Mutating an antibody Fv against Darcynin 1

The target was Darcynin 1, a protein from Cytophagales, and the sequence used may represent a single domain of it. Its binding site combined a helical surface, bearing both charged and hydrophobic side chains, with a neighbouring strand.

Target sequence: MYTIFVLYQALPAWLSLSRSQREAFFDRKTTPLFARFEQEVQVRLFDAEAFHARFSDVMMISCNDLNQYYVFMEALRDTELFSKPYIEVKEVIVTRENGFKPFGKVGG

Starting Fv: VH: QVQLVQSGAEVKKPGSSVKVSCKASGGSFSNSVFHWVRQAPGQGLEWIGRIFVYFGITNYNQKFKGRATITADKSTSTAYMELSSLRSEDTAVYYCARSPISKALRLRYWGQGTLVTVSS VL: QIQLTQSPSSLSASVGDRVTITCSASSSDVAVYWYQQKPGKAPKAWIYYTSRLASGVPSRFSGSGSGTDYTLTISSLQPEDFATYYCQQGYDGLYTFGGGTKVEIK

This is the structural model for those sequences.
């Protein structure tokens, strides 16, 4: 299983939106996109602003196939998250969970 | 592992308010969506609204907008739904349901329900 | 707001029968989710995203559909399948349920 950490900063364009504008974007763009990929990827969000100066949030994406991650990220890039933009990606860290273990048997 | 335990049954007078709690355990509370769904006696399911805990973003069925308030308390891992200006037709079992943040369209885990009776 | 119309509202069937429940949406291209509810119990997630069975759901259940028309099918009805089934959607951030279909023993 792959775990991808997308470290990003919320930008002024997002911060200047009204509450209702943020709600509309989330309901009309983000929620349907997450639903479309709900079998391919799992997403968790982490608030990092109190601990790091360079980025405000971490998006943790879990998938079994990096092509699933790729298609999901392509869909995200087609939204105002990237086109306005609302976020700036600072770093992407791709990891393979238990990647040091031999194929098959797992030692405890 | 994921469990939702709701507050006990309540009897309310017309015009008053009720606040139902939904204590969550297991999983990540902040990476969850909490829905509130009610069911009047002998009737179907009616969605009230939901909250994306991470963003604090709510949305409501238009029928309840102005009367329903959905909140979440991260420190106690508890979601709340408050319904004001109660009427007899608000008598129902009120359910909370929980979804992962990336799977918000499916109501995966359900609480046991809370009966709210509105009578004079 | 997208409306979901289920039919029939109730049906009676015998063990072993093939049962089909329909859900019609007022708008095209929704993904429909199905729930099973037994009396006195909370609903259970049953079918996700039109056709994907929830964990532990027997293979005699199937979901299908596209456009405005969606179905839940039980290929061979069993005693434990007597329940009310609801369809649901939430694509515009406004969630709606169908009116329910009660499946009863004949």
């Amino acid at each position: 299983m792959y775990t991808i950490f997308v470290l990003y900063q919320a930008l002024p364009a997002w911060l200047s939106l009204s509450r209702s504008q943020r709600e509309a974007f989330f309901d009309r763009k983000t929620t349907p996109l997450f639903a479309r990929f709900e079998q391919e990827v799992q997403v968790r969000l982490f608030d990092a602003e109190a601990f790091h100066a360079r980025f405000s949030d971490v998006m943790m994406i879990s998938c079994n196939d990096l092509n699933q991650y790729y298609v999901f990220m392509e869909a995200l890039r087609d939204t105002e998250l990237f086109s306005k933009p609302y976020i700036e990606v600072k770093e992407v860290i791709v990891t393979r969970e238990n990647g040091f273990k031999p194929f098959g048997k797992v030692g405890g | 592992q994921v469990q939702l335990v709701q507050s006990g049954a309540e009897v309310k007078k017309p015009g008053s308010s009720v606040k139902v709690s939904c204590k969550a355990s297991g999983g990540s509370f902040s990476n969850s969506v909490f829905h509130w769904v009610r069911q009047a006696p002998g009737q179907g399911l009616e969605w009230i609204g939901r909250i994306f805990v991470y963003f604090g973003i709510t949305n409501y069925n238009q029928k309840f907008k102005g009367r329903a308030t959905i909140t979440a308390d991260k420190s106690t891992s508890t979601a709340y739904m408050e319904l004001s200006s109660l009427r007899s037709e608000d008598t129902a079992v009120y359910y909370c349901a929980r979804s992962p943040i990336s799977k918000a369209l499916r109501l995966r885990y359900w609480g046991q329900g809370t009966l709210v009776t509105v009578s004079s | 707001q997208i409306q979901l119309t289920q039919s029939p509202s109730s049906l009676s069937a015998s063990v072993g029968d093939r049962v089909t429940i329909t859900c019609s949406a007022s708008s095209s291209d929704v993904a429909v989710y199905w729930y099973q509810q037994k009396p006195g119990k909370a609903p259970k997630a049953w079918i996700y995203y039109t056709s994907r069975l929830a964990s532990g759901v027997p293979s005699r259940f199937s979901g299908s559909g596209s456009g405005t028309d969606y179905t839940l099918t039980i290929s061979s009805l069993q005693p434990e399948d007597f329940a009310t089934y609801y369809c649901q959607q939430g694509y515009d951030g406004l969630y709606t349920f169908g009116g329910g279909t009660k499946v009863e023993i004949k």

Residues are numbered sequentially along each chain, with no antibody numbering scheme. Binder residues carry the label VH or VL, and unlabelled residues belong to the target. The helical part of the site included R19, E23, F26, D27, T31, F34 and E38 to E40, while the strand part included Q42 to D47. All structures and binding effects described here were computed, and none was measured in a laboratory. Each mutant was made from the best design so far and compared with it.

1. Binding after the mutation of R to M at VL position 52 was predicted to be much weaker. In the starting design, this CDR-L2 arginine lay against Q39. Methionine is similarly long and flexible but uncharged, which may have suited a stretch flanked by E38 and E40 poorly. The mutant could not be placed reliably on the target, so its contacts were unknown, and the starting design was kept.

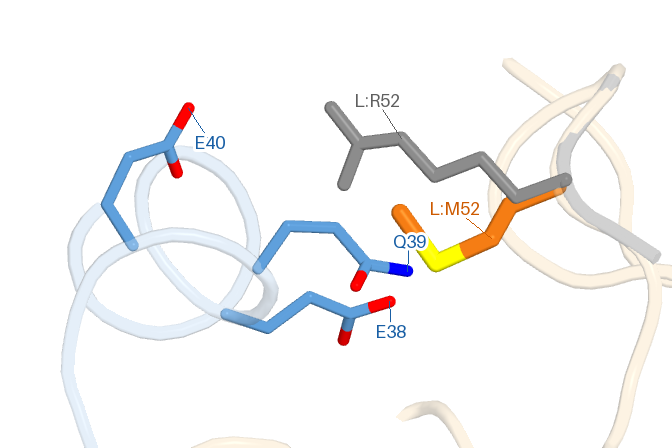
R to M at VL position 52, overlaid on the earlier pose, with the old side chain in gray, the new one in orange and target residues E38, Q39 and E40 in blue. Throughout, dashed lines are the polar contacts of just the one model drawn; a bond that most other predictions lack is treated as absent in the text.

2. The mutant with F to Y at VH position 55 looked, in the predictions, like a far worse binder than the best design so far. The CDR-H2 phenylalanine had rested on F26 and L45, and no dependable complex emerged with tyrosine. The added hydroxyl may have been costly to bury against those hydrophobic side chains. Phenylalanine stayed.

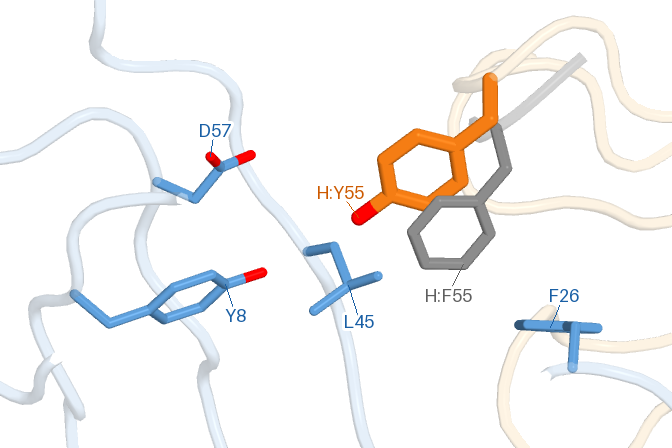
F to Y at VH position 55, overlaid on the earlier pose, with target residues Y8, F26, L45 and D57.

3. G to F at VH position 56, applied to this Fv, yielded a binder predicted to be about equivalent to the best design so far. The CDR-H2 glycine had only grazed R19, whereas phenylalanine formed a hydrogen bond to it through the backbone. The ring itself found no packing partner, which may explain why the extra bulk brought no benefit. The mutation was not retained.

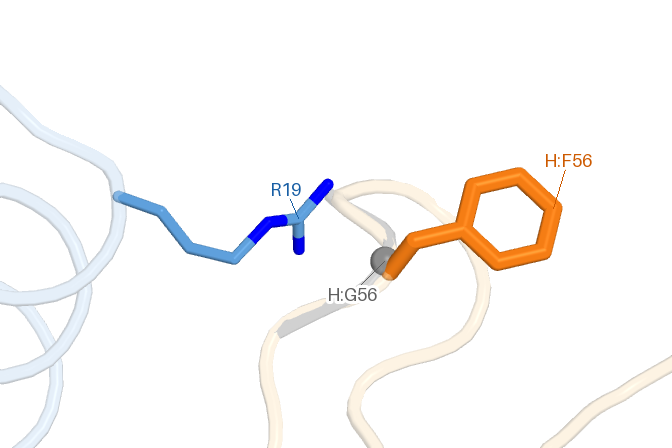
G to F at VH position 56, with target residue R19.

4. If tested, I to F at VH position 57 was expected to come out far ahead of the best design so far. Isoleucine at this CDR-H2 position had touched E23 and F26, while phenylalanine lay against R19, R22 and E23. A flat ring plausibly made better use of the arginines' planar ends and the carbon stems of these charged side chains. Elsewhere, hydrogen bonds formed between the VH F55 backbone and R19 and between VL R52 and the R36 backbone, while those from VH N59 to D27 and VL Y33 to E38 disappeared. This mutant became the best design so far.

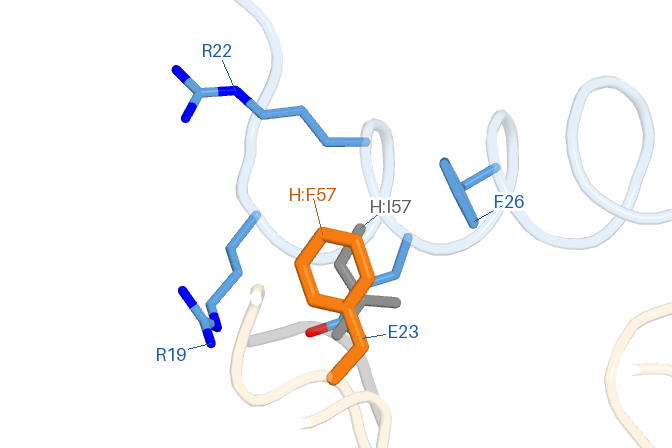
I to F at VH position 57, with target residues R19, R22, E23 and F26.

5. Here is what Y to R at VL position 48 did: it sharply lowered predicted affinity. Although a framework residue, the tyrosine had packed against E38. A positive charge beside a glutamate might seem attractive, but the mutant gave no trustworthy binding arrangement, suggesting that the ring's shape mattered more. Tyrosine was kept.

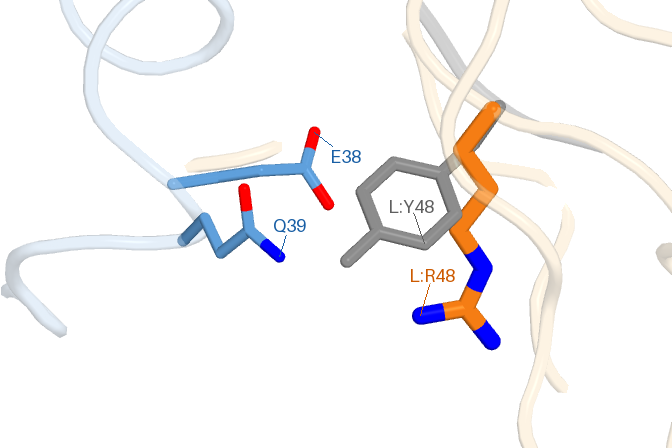
Y to R at VL position 48, overlaid on the earlier pose, with target residues E38 and Q39.

6. Predicted binding after R to K at VH position 50 was about the same. Either side chain at this CDR-H2 position formed a salt bridge with D27. VH F57 gained packing against F26, VL D92 met R28 and VH N59 recovered its hydrogen bond to D27, while VL R52 lost its bond to the R36 backbone. These shifts brought no clear advantage, and the design was left unchanged.

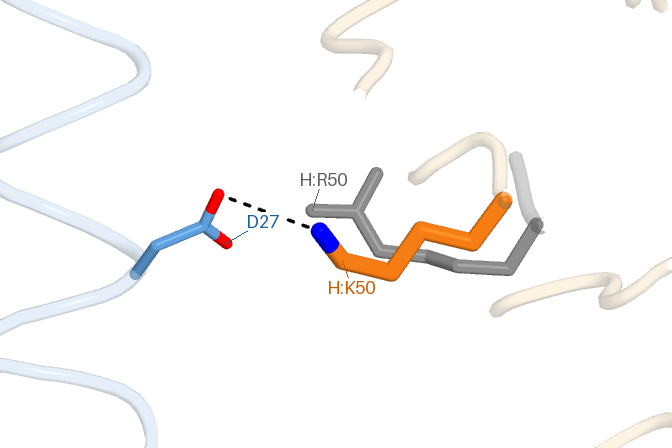
R to K at VH position 50, with target residue D27.

7. The mutant with Y to F at VH position 54 was modelled as a much poorer binder than the best design so far. This CDR-H2 tyrosine had packed against L45 and F46 and hydrogen-bonded to the backbone of F46 and D47. With only its hydroxyl removed, the Fv's position on the target became uncertain, so that group probably helped anchor the loop to the strand. The mutant was set aside.

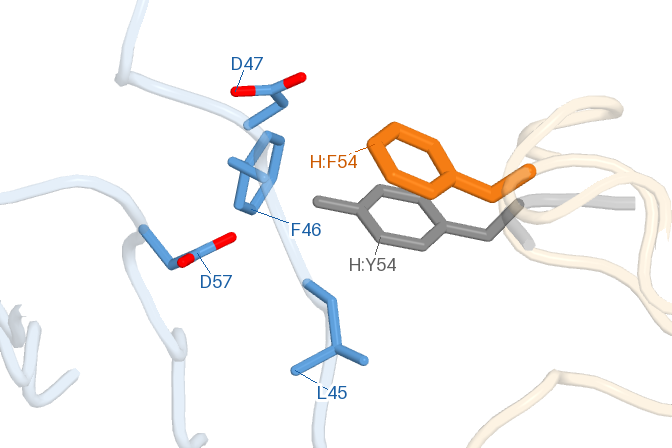
Y to F at VH position 54, overlaid on the earlier pose, with target residues L45, F46, D47 and D57.

8. Y to H at VH position 54 yielded a binder predicted to be far looser. Histidine preserved the packing against L45 and F46 but lost the hydrogen bonds to the target backbone. Its shorter side chain probably could not put a polar group where tyrosine did. Together with the phenylalanine mutant, this suggested that a ring alone was insufficient, and tyrosine remained.

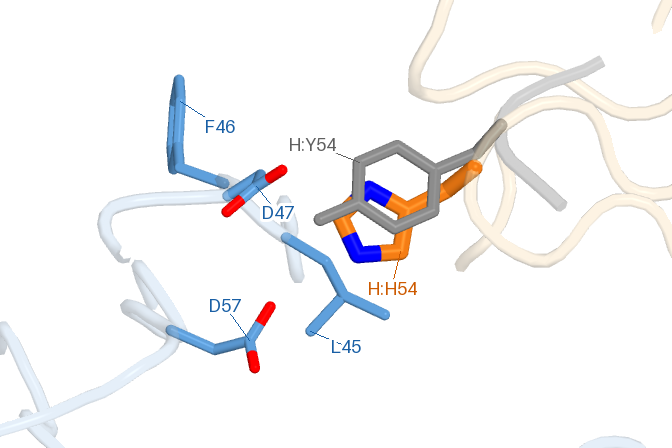
Y to H at VH position 54, with target residues L45, F46, D47 and D57.

9. Put to a test, F to D at VH position 57 was expected to fall far behind the best design so far. Aspartate still touched E23, bringing like charges together, and gave up the ring's packing against R19 and R22. The VH F55 backbone bond to R19 and a salt bridge from VH R106 to E38 also went, although VH N59 regained its bond to D27. Repulsion and lost packing probably both contributed, and phenylalanine was retained.

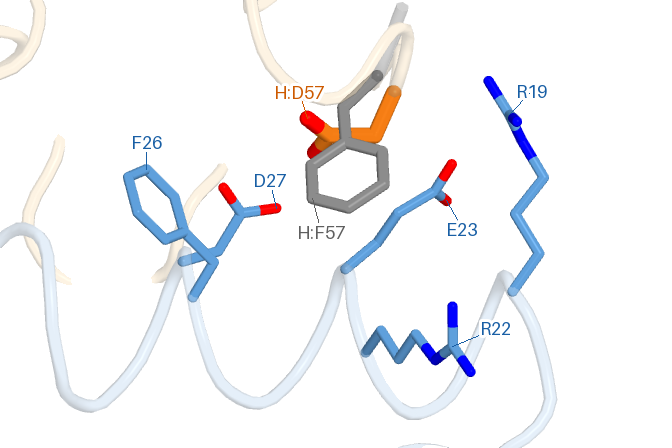
F to D at VH position 57, with target residues R19, R22, E23, F26 and D27.

10. As for Y to K at VL position 48, it greatly reduced computed affinity. The framework ring that had rested on E38 was gone, and the complex was too uncertain to show what lysine did instead. Both positively charged replacements had now fared badly, supporting the inference that charge could not substitute for the tyrosine's packing. The mutation was dropped.

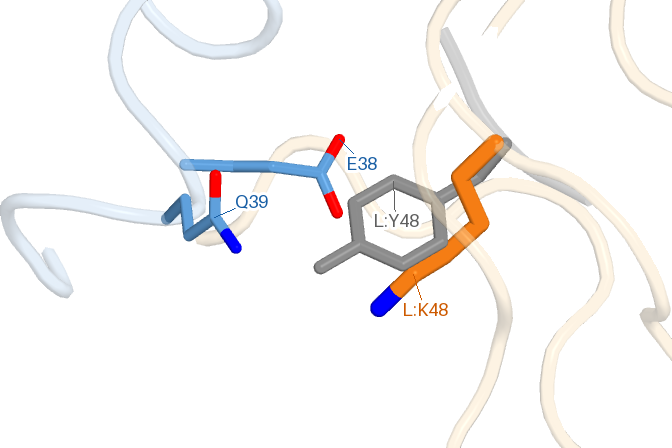
Y to K at VL position 48, overlaid on the earlier pose, with target residues E38 and Q39.

11. Binding after A to P at VH position 104 was predicted to be stronger. The CDR-H3 alanine had only brushed T31, whereas proline packed against both T31 and F34. Its ring probably filled the space better and may also have stiffened the loop. VH F57 gained contact with F26, the VH T58 backbone hydrogen-bonded to E23, and VH N59 bonded to D27. Meanwhile, VH L105 left T31 and VL R52 lost its bond to the R36 backbone. The proline was carried forward alongside VH F57.

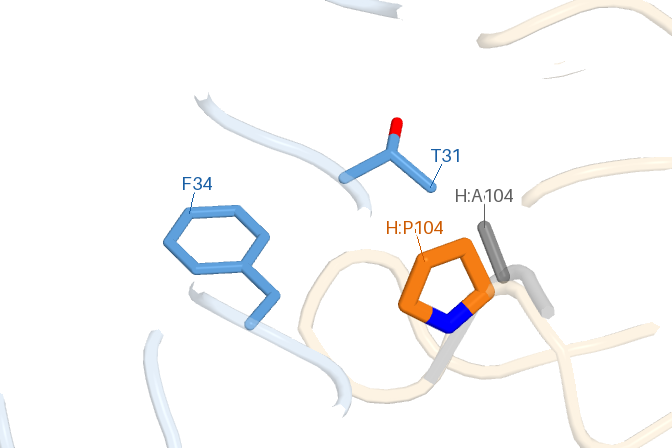
A to P at VH position 104, with target residues T31 and F34.

12. The mutant with R to K at VH position 50, now made alongside VH P104, looked in the predictions like a better binder than the best design so far. The salt bridge to D27 persisted, and the only added contact was a salt bridge from VL R52 to E40, elsewhere in the interface. The local contacts therefore did not explain the gain. Since the same mutation had been neutral earlier, its value apparently depended on the surrounding sequence. Lysine was carried forward.

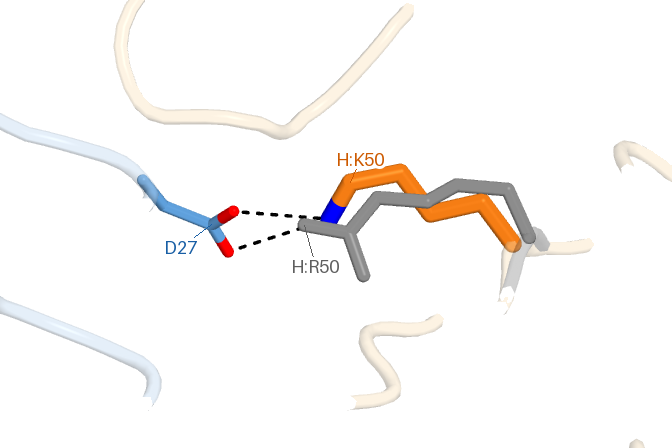
R to K at VH position 50, shown with target residue D27.

13. V to D at VL position 30, applied to this design, gave a binder computed to be roughly its equal. The CDR-L1 valine had made no lasting contact with the target, and aspartate only skimmed P32. The position seemed too peripheral for the new charge to matter, so valine stayed.

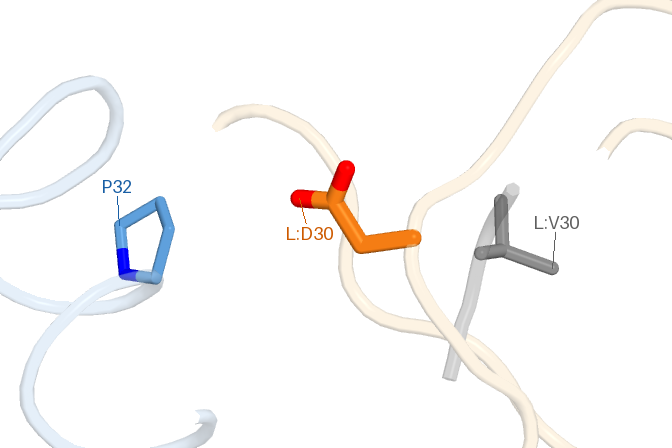
V to D at VL position 30, with target residue P32.

14. If tested, R to Q at VH position 108 was expected to come out about level with the best design so far. Neither residue at this CDR-H3 position engaged the target consistently, which probably explains why removing the charge made little difference. The mutation was not adopted.

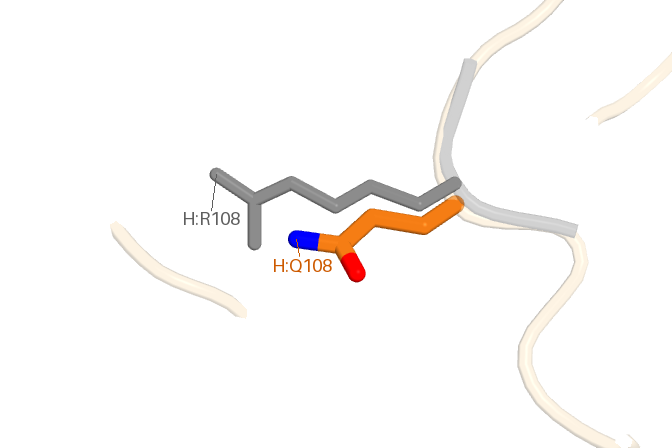
R to Q at VH position 108, with no target residue near enough to be drawn.

15. Here is what S to T at VH position 102 did: it lowered predicted affinity by a wide margin. The CDR-H3 serine had sat against V43 and hydrogen-bonded to its backbone. Threonine keeps the hydroxyl but adds a methyl group, which may have crowded this close approach to the strand. No reliable complex was available to confirm that, and serine was kept.

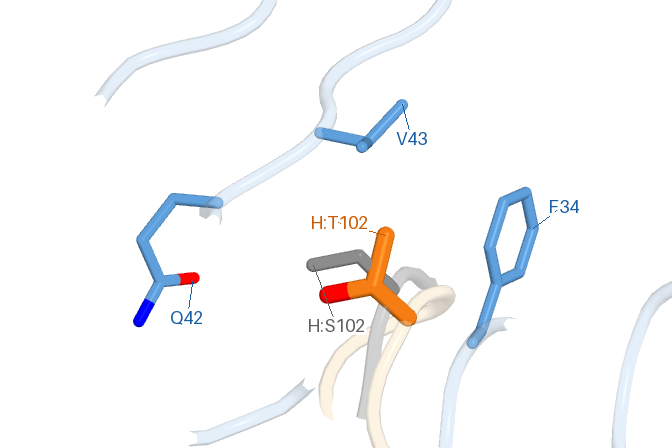
S to T at VH position 102, with target residues F34, Q42 and V43.

16. Binding after R to M at VL position 52 was again predicted to be much weaker. By now the arginine both packed against Q39 and formed a salt bridge with E40, which methionine cannot do. As before, the mutant had no well-defined placement on the target. Its poor showing in both backgrounds suggested that arginine's charged end mattered near this acidic stretch even without that bridge. Arginine remained.

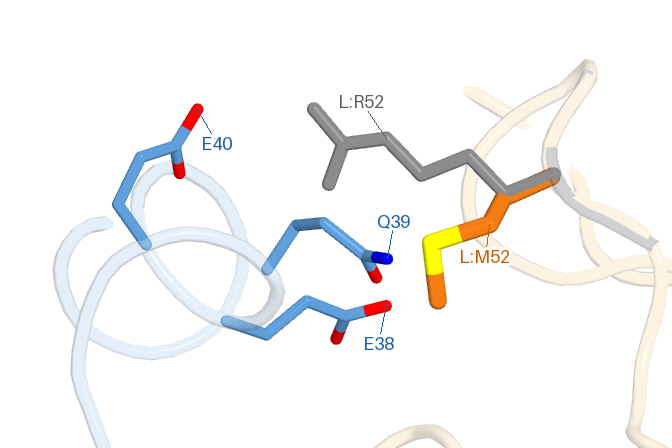
R to M at VL position 52, overlaid on the earlier pose, with target residues E38, Q39 and E40.

17. The mutant with N to S at VH position 31 looked, as modelled, like a far worse binder than the best design so far. Like the CDR-H1 asparagine, serine packed against R44 and hydrogen-bonded to the L45 backbone, so the local contacts did not account for the drop. Elsewhere, VH R106 lost a hydrogen bond to Q39 and VL R52 lost its salt bridge with E40, perhaps because the shorter side chain shifted how the Fv sat. Asparagine was kept.

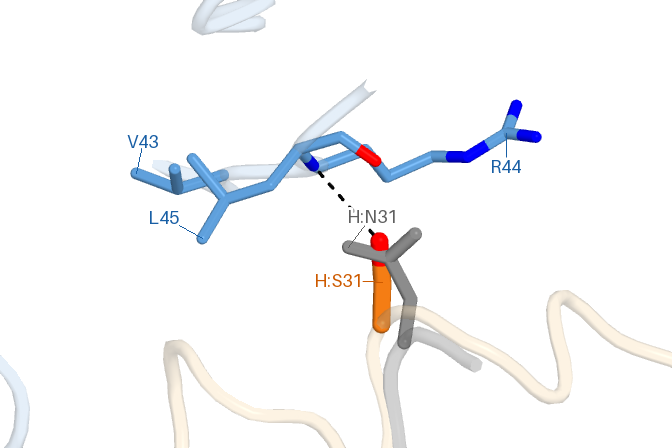
N to S at VH position 31, with target residues V43, R44 and L45.

The best design overall was mutant 12, which carried three VH mutations: R to K at position 50, I to F at position 57 and A to P at position 104. It was predicted to bind far better than the starting Fv, and its interface was modelled with confidence.

Final Fv: VH: QVQLVQSGAEVKKPGSSVKVSCKASGGSFSNSVFHWVRQAPGQGLEWIGKIFVYFGFTNYNQKFKGRATITADKSTSTAYMELSSLRSEDTAVYYCARSPISKPLRLRYWGQGTLVTVSS VL: QIQLTQSPSSLSASVGDRVTITCSASSSDVAVYWYQQKPGKAPKAWIYYTSRLASGVPSRFSGSGSGTDYTLTISSLQPEDFATYYCQQGYDGLYTFGGGTKVEIK

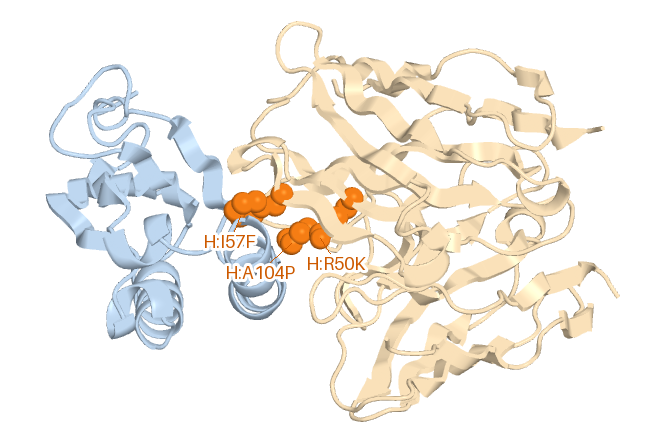
The whole final complex, with the target in pale blue, the binder in pale orange and the side chains that differ from the start as orange spheres.

Along the target's strand, the predictions favored precisely sized side chains that hydrogen-bonded to the backbone: VH N31, VH Y54 and VH S102. On and beside the helical surface they favored rings, with VH F55 against F26 and L45, VH F57 across R22, E23 and F26, and VH P104 against T31 and F34. VH F52 also packed against F26 but was never varied. Positive charges paired with the acidic residues, namely VH K50 with D27, VL R52 with E40 and the unvaried VH R106 with E38. At VH position 50, lysine was preferred to arginine only once VH P104 was present.

The predictions disfavored a negative charge at VH position 57, a positive side chain in place of VL Y48 and methionine in place of VL R52. They also penalized seemingly mild changes at the strand, including an added hydroxyl at VH position 55, a missing one at VH position 54, an extra methyl at VH position 102 and a shorter side chain at VH position 31. The mutations tried at VH positions 56 and 108 and VL position 30 made little difference. Overall, the predictions favored preserving the strand contacts and the charge pairing while improving the packing against the helical surface.